A phenylalanine carried on a loop is the landmark of this site on the high-potential iron-sulfur protein of Allochromatium vinosum. The rest of the site is mostly loops too, with a short stretch of helix. The binder is a 94-residue miniprotein that meets it with two helices.

Target sequence: SAPANAVAADDATAIALKYNQDATKSERVAAARPGLPPEEQHCANCQFMQADAAGATDEWKGCQLFPGKLINVNGWCASWTLKAG

Starting binder sequence: MSKAQILRKVRRMIKRNKAQIKGTKKDLREAAKKSPKAKRAARRIFKLFLKLLLKNFLNNFKKLKKQGEPSEEAEQAVEEFEEEVKEEEKDFNQ

Structure prediction before any mutation:
């Protein structure tokens, strides 16, 4: 069900940024990034998410921090940044 | 939009971005300790993160400037933030 170019759990960038495709299993509460309550933070509302990436679906989108790969829109990572506007 | 409203928004944006940089830097420094490969990856990720964060910040400021003229104080705050971002990359790479 995950696309072939989905960010893998063992991806070096994913590990460094504490990425989890399921934000409810992430460290977002402890990280306390600004802009929204932690429980509302996910890739779908992140500044770095790219809706038009190659191979994107409703569930899997691009991310500027993971070039050439897809993240789950319900995921989260430590660089989560509230999308302006 | 008034100059005071723009200044408030600029200050809010800077505060939020500084907090995000601080948190991301801490996490990447922890990741960098795991191996030389992890250190190289953390440096690359942090550089990319700062570049994208600053690009987004400047785009948002550009949008604010379309809604009114910023004060000298707002322009100075933006310049200072840009310099701080450059120093963050240098600090991380030491």
């Amino acid at each position: 069900s995950a696309p072939a170019n989905a960010v893998a759990a063992d991806d070096a960038t994913a590990i460094a940024l504490k990425y989890n495709q399921d934000a409810t299993k992430s460290e977002r509460v402890a990280a306390a990034r600004p802009g929204l309550p932690p429980e509302e933070q996910h890739c779908a509302n992140c500044q770095f998410m790219q809706a038009d990436a190659a191979g994107a679906t409703d569930e899997w989108k691009g991310c500027q921090l993971f070039p050439g790969k897809l993240i789950n829109v319900n995921g989260w990572c430590a660089s989560w940044t509230l999308k302006a506007g | 939009m008034s100059k005071a409203q723009i200044l408030r928004k600029v200050r809010r944006m800077i505060k939020r971005n500084k907090a995000q940089i601080k948190g991301t830097k801490k996490d990447l420094r922890e990741a960098a300790k795991k191996s030389p490969k992890a250190k190289r990856a953390a440096r690359r990720i942090f550089k990319l993160f700062l570049k994208l964060l600053l690009k987004n910040f400047l785009n948002n400021f550009k949008k604010l400037k379309k809604q009114g003229e910023p004060s000298e104080e707002a322009e100075q705050a933006v310049e200072e933030f840009e310099e701080e971002v450059k120093e963050e990359e240098k600090d991380f790479n030491q």

All structures and effects on binding here are computed rather than measured, and they may be mistaken. Each step is made on the incumbent, the best design so far, and judged against it. Substitutions are always in the binder.

Q: Is tyrosine in place of Leu53 a favourable change for binding the target?

A: No, it is predicted to be unfavourable. Leu53, on helix 2, only grazes target Phe48. Tyrosine rests against that ring and hydrogen-bonds to the target's Thr81 and Ser79 backbone, but binder Gln20 and Gly23 lose their hydrogen bonds to target Arg33. The local gain may come at the expense of helix 1. The starting design remains the incumbent.

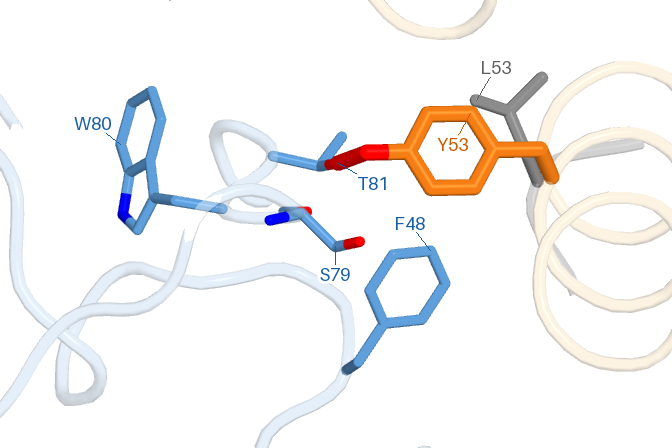
Tyrosine (new, orange) in place of Leu53 (old, gray), with target Phe48, Ser79, Trp80 and Thr81 in blue. Dashes in these pictures mark polar contacts in a single prediction; some don't hold up in repeat predictions, and the text doesn't count them.

Q: Is there any binding benefit from tyrosine in place of Arg16 together with glutamate in place of Asn60?

A: Yes, a large predicted benefit. Arg16, on helix 1, lies against target Pro34. Tyrosine keeps that contact, reaches target Thr81 and hydrogen-bonds to the target backbone at Pro34 and Leu82. On helix 2, Glu60 settles against target Ala84, which asparagine only brushes. Binder Gln20 also trades several hydrogen bonds for a link to target Thr81. This step alone cannot divide the credit, and both substitutions are carried forward.

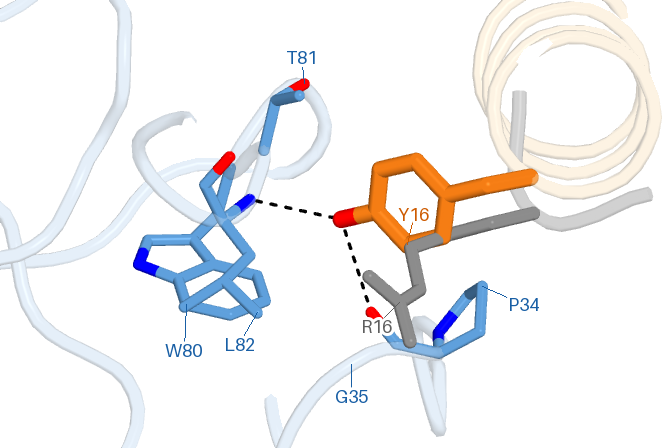
Tyrosine in place of Arg16, with target Pro34, Thr81 and Leu82.

Q: Would tyrosine in place of Ile45, with leucine in place of Asn56, compromise the binder's hold?

A: Yes, the modelled hold is far weaker. Both positions are on helix 2. Ile45 touches target Thr13 and Leu17, whereas tyrosine hydrogen-bonds to the threonine and leaves the leucine. Leu56 meets target Gln47 and Phe48 but cannot make asparagine's hydrogen bond to the glutamine. Either loss could matter, and neither substitution is kept.

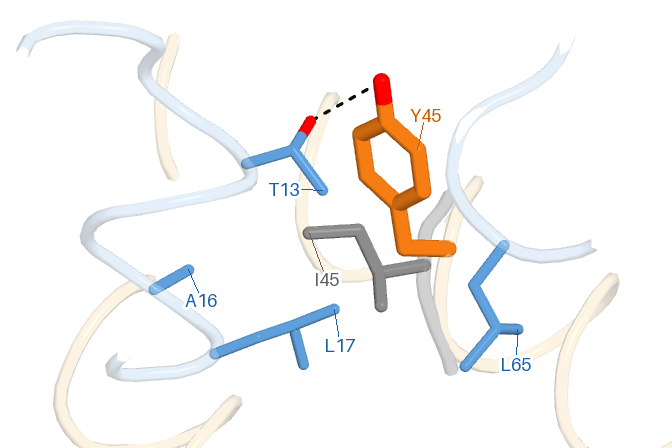
Tyrosine in place of Ile45, with target Thr13, Ala16, Leu17 and Leu65.

Q: Would arginine in place of Tyr16 be a step backward?

A: Yes, predicted binding worsens. Arginine lies along target Pro34 and Gly35 but lacks tyrosine's hydrogen bonds to the target backbone and its contact with target Thr81. Because binder Glu60 stays in place, this reversal shows that the tyrosine contributes in its own right. The incumbent keeps it.

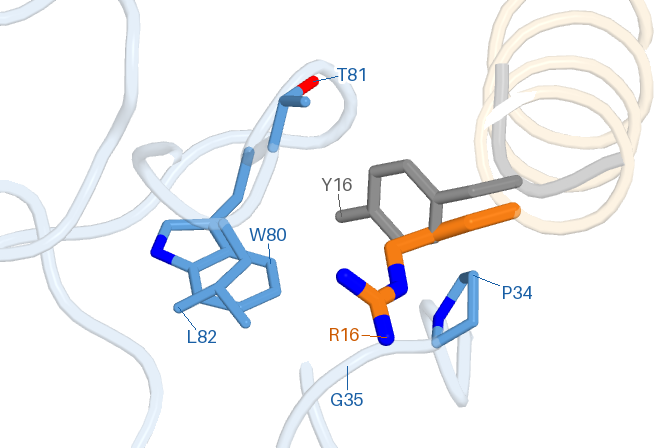
Arginine in place of Tyr16, with target Pro34, Gly35, Thr81 and Leu82.

Q: Gain, loss or no change from threonine in place of Tyr16 and valine in place of Leu48?

A: A large predicted loss. Threonine retains only the contact with target Pro34. On helix 2, Leu48 sits against target Leu65 and Pro67, while valine merely skims target Gln64 and Leu65. Both replacements seem too short for their partners, though their shares of the loss are unknown. The pair is discarded.

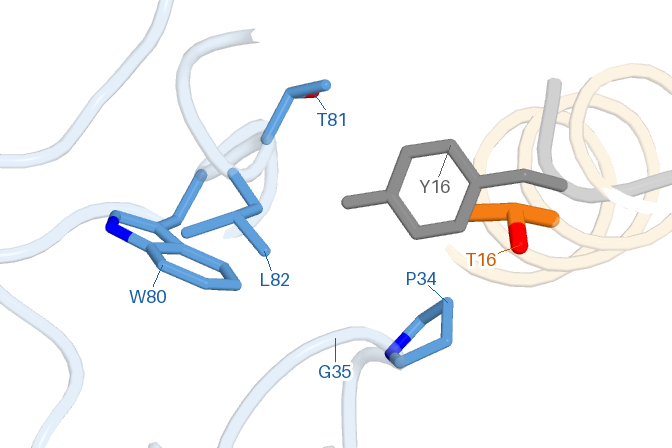
Threonine in place of Tyr16, with target Pro34, Thr81 and Leu82.

Q: If we put tryptophan in place of Leu48, do we lose affinity?

A: No, predicted affinity is about the same. Tryptophan stays on target Leu65 and exchanges the contact with target Pro67 for a hydrogen bond to the backbone of target Gln64. There appears to be room for a large ring here, but no net reward, so Leu48 stays.

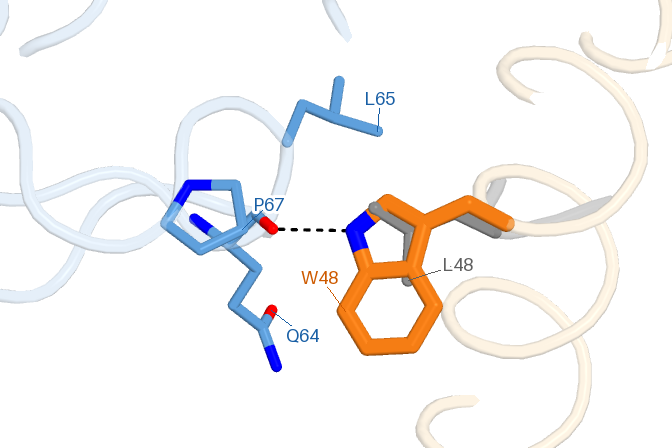
Tryptophan in place of Leu48, with target Gln64, Leu65 and Pro67.

Q: Could you say whether lysine in place of Tyr16, with isoleucine in place of Leu48, is favourable for binding?

A: It is predicted to be strongly unfavourable. Lysine makes only glancing contact with target Pro34 and Leu82, where tyrosine forms hydrogen bonds. Isoleucine loses target Pro67 and hardly reaches target Leu65. It matches leucine in size but branches nearer the backbone, so shape may matter, although the lysine could account for much of the loss. The incumbent stands.

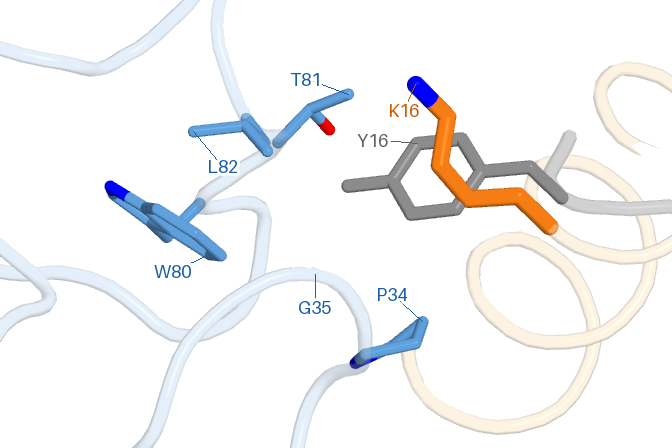
Lysine in place of Tyr16, with target Pro34, Thr81 and Leu82.

Q: Does any binding benefit come from glutamate in place of Leu52?

A: Yes, a predicted benefit. Leu52, on helix 2, contacts target Phe48, Gln64 and Leu65. Glutamate keeps the first two as neighbours and adds a hydrogen bond to that glutamine, while binder Phe49 picks up target Leu65. Its methylene groups plausibly supply enough packing while its carboxylate gives the target's amide a partner. Glu52 joins the incumbent.

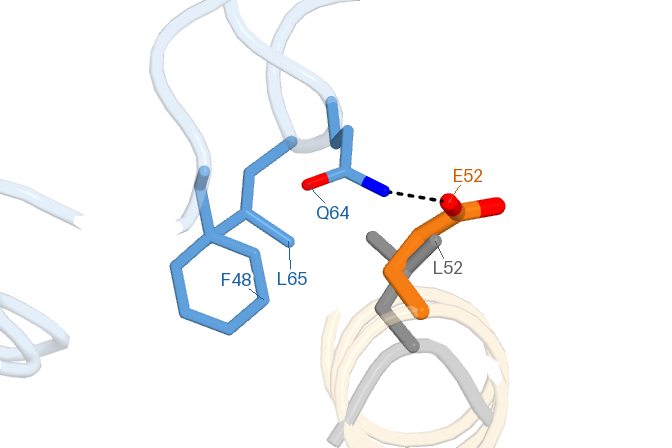
Glutamate in place of Leu52, with target Phe48, Gln64 and Leu65.

Q: Is valine in place of Gln20 likely to compromise the hold on the target?

A: Unlikely; the hold is expected to stay about the same. Gln20, on helix 1, touches target Pro34 and hydrogen-bonds to the target's Thr81 and Trp80 backbone. Valine simply leans on target Thr81. Those hydrogen bonds may earn little overall, since polar groups must give up water to form them. Gln20 is retained.

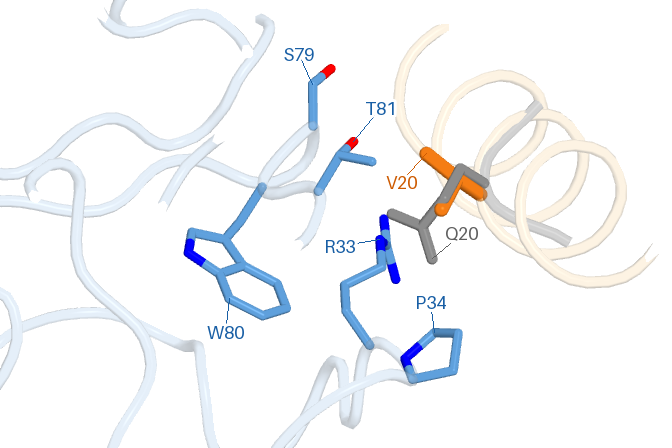
Valine in place of Gln20, with target Pro34, Trp80 and Thr81.

Q: With Glu52 now in the binder, would arginine in place of Tyr16 set the design back?

A: Yes, computed binding worsens. Arginine this time lies against target Thr81 and Leu82, giving up target Pro34 and Gly35 along with the backbone hydrogen bonds. It seems to serve one loop or the other, whereas the tyrosine ring spans both. Tyr16 stays.

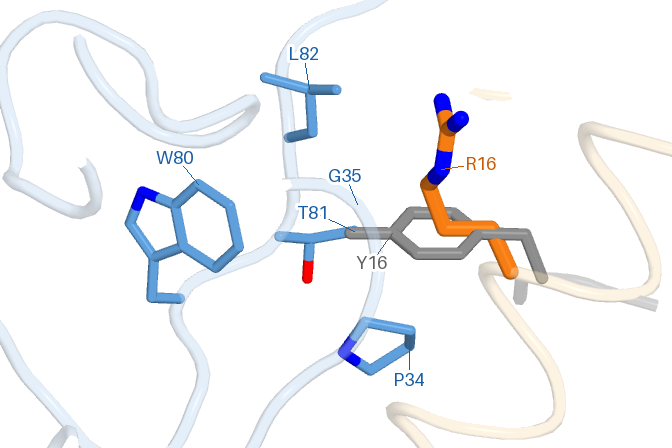
Arginine in place of Tyr16, with target Pro34, Gly35, Thr81 and Leu82.

Q: Is serine in place of Arg44 a gain, a loss or no change?

A: Essentially no change is predicted. Arg44, on helix 2, only brushes target Thr13, and serine finds no lasting partner on the target. There is apparently little to lose here, and the incumbent is unchanged.

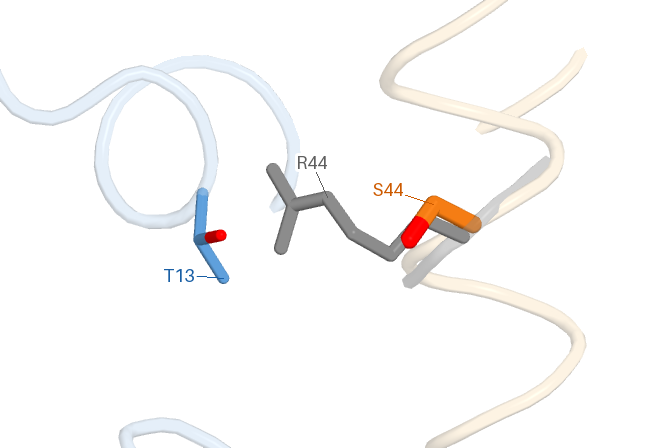
Serine in place of Arg44, with target Thr13.

Q: Do we lose affinity with tryptophan in place of Ile45?

A: Yes, predicted affinity falls sharply. Tryptophan keeps isoleucine's contacts with target Thr13 and Leu17, adds target Leu65 and Ser79, and hydrogen-bonds to the target backbone at Leu65. Elsewhere, binder Gln20 leaves target Pro34 and binder Asp27 loses its salt bridge to target Lys18. The contacts alone do not explain so large a fall. A bulky ring may disturb how the binder sits, which would also fit the earlier pair containing Tyr45. Ile45 stays.

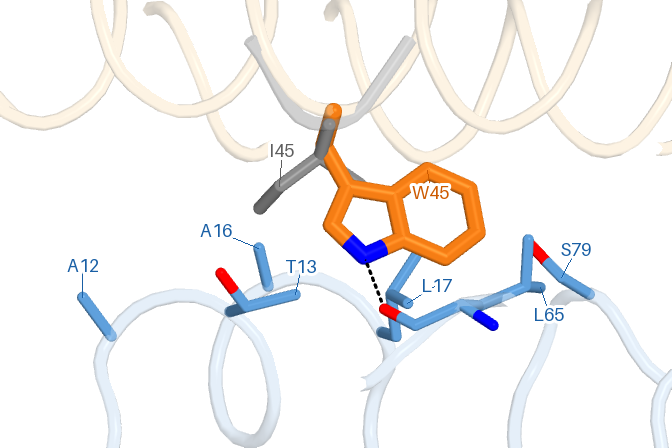
Tryptophan in place of Ile45, with target Thr13, Leu17, Leu65 and Ser79.

Q: Would you call valine in place of Ile45 a favourable change?

A: It is predicted to be neutral, neither favourable nor harmful. Valine is a carbon smaller yet still meets target Thr13 and Leu17. A compact, branched hydrophobic side chain seems sufficient against this target helix. The incumbent keeps isoleucine.

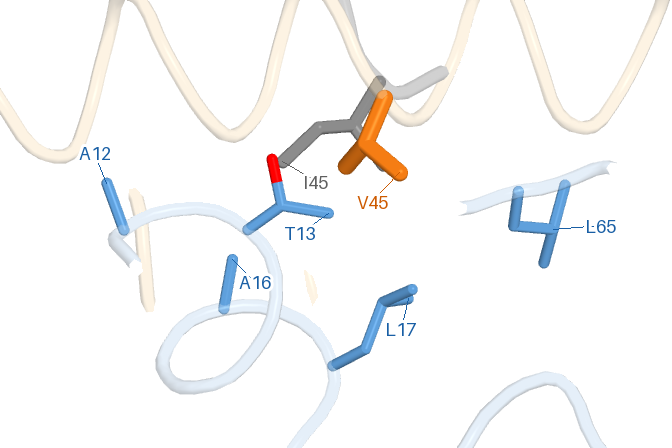
Valine in place of Ile45, with target Ala12, Thr13, Ala16 and Leu17.

Q: Any binding benefit from valine in place of Thr24?

A: Yes, a slight predicted benefit. Thr24, on helix 1, hydrogen-bonds to target Ser79. Valine has nearly the same shape, with a methyl for the hydroxyl, and nestles against that serine instead. Binder Arg44 gains a hydrogen bond to target Thr13, while binder Asp27 loses its salt bridge to target Lys18. The methyl may simply be cheaper to bury. Val24 is carried forward.

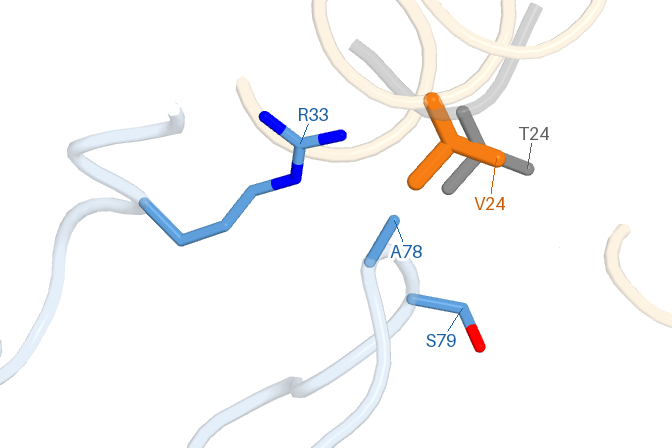
Valine in place of Thr24, with target Arg33, Ala78 and Ser79.

Q: Would tryptophan in place of Gln20, with lysine in place of Leu53, be likely to compromise the hold?

A: Yes, it is predicted to do so severely. In the incumbent, Gln20 meets target Pro34, Trp80 and Thr81, and Leu53 rests on target Phe48. The variant cannot be placed reliably on the target, so there are no new contacts to interpret. Crowding by the tryptophan and a charge beside the phenylalanine are only possible causes. Neither substitution is kept.

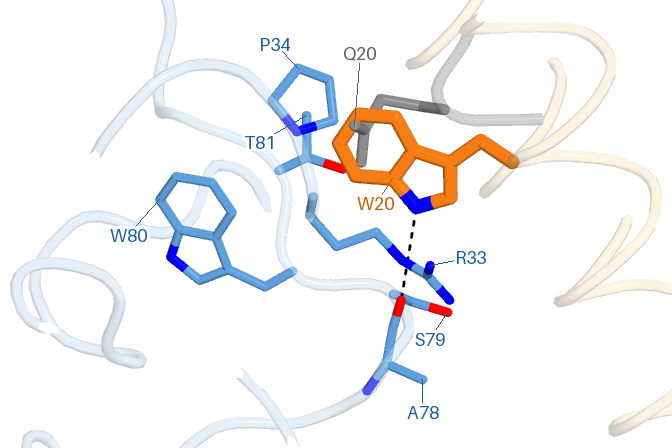
Tryptophan in place of Gln20, with target Arg33, Pro34, Trp80 and Thr81.

Q: Would leucine in place of Ala38 be a step backward for this binder?

A: No, the prediction is more like standing still. Ala38, on helix 2, has no consistent contact with the target, whereas leucine reaches target Ala12, Ile15 and Ala16. Binder Asp27 regains its salt bridge to target Lys18, and binder Arg44 loses its hydrogen bond to target Thr13. The contacts do not reveal why the extra packing brings no advantage. Ala38 stays.

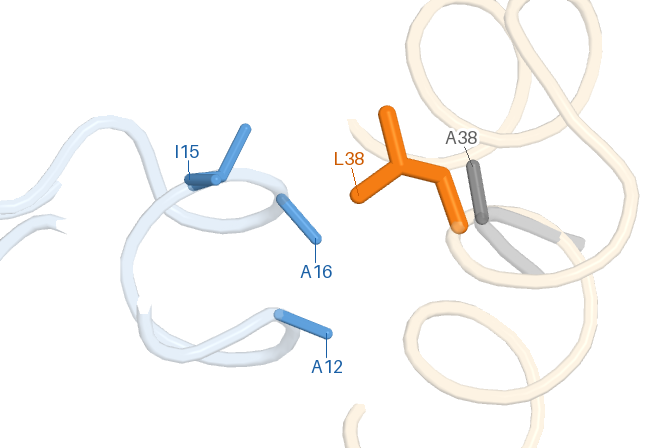
Leucine in place of Ala38, with target Ala12, Ile15 and Ala16.

The best design overall carries tyrosine in place of Arg16, valine in place of Thr24, glutamate in place of Leu52 and glutamate in place of Asn60. It is predicted to bind far better than the starting design, and its interface is modelled with confidence.

Final binder sequence: MSKAQILRKVRRMIKYNKAQIKGVKKDLREAAKKSPKAKRAARRIFKLFLKELLKNFLNEFKKLKKQGEPSEEAEQAVEEFEEEVKEEEKDFNQ

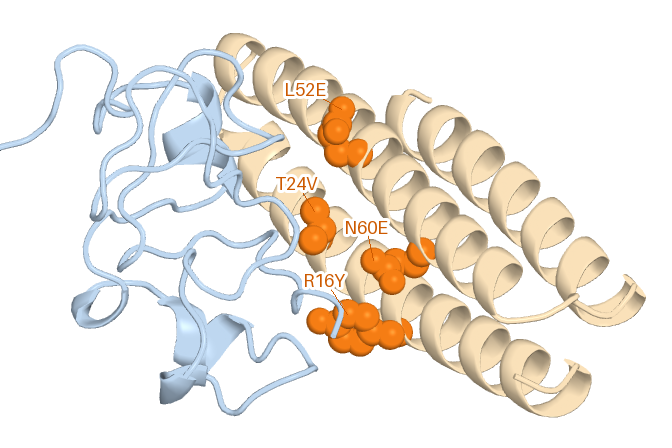
The whole final complex, with the target in pale blue, the binder in pale orange and the side chains that differ from the start as orange spheres.

On helix 1, the predictions favour tyrosine at position 16, where it bridges the target loops bearing Pro34 and Leu82 and hydrogen-bonds to their backbones. They slightly prefer valine to threonine at position 24, against target Ser79, and accept glutamine or valine at position 20. Binder Gly23 and Asp27 engage target Arg33, though neither is varied here.

On helix 2, they favour a compact hydrophobic residue, isoleucine or valine, at position 45 against target Thr13 and Leu17. Position 48 can be leucine or tryptophan, either of which reaches target Leu65, and position 52 does better with glutamate, which partners target Gln64. Binder Phe49 and Leu53 cover target Phe48, binder Asn56 hydrogen-bonds to target Gln47 and Gln64, and binder Glu60 touches target Ala84, with no separate evidence of its worth.

The predictions argue against arginine at binder position 16, a bulky ring at 45 and tyrosine at 53. Threonine or lysine at 16, valine or isoleucine at 48, tryptophan at 20, lysine at 53 and leucine at 56 are suspect too, but each appears only in a pair. Extra contacts are no guarantee of better predicted binding on this target, so a side chain is best judged by its fit and by what happens to the rest of the interface.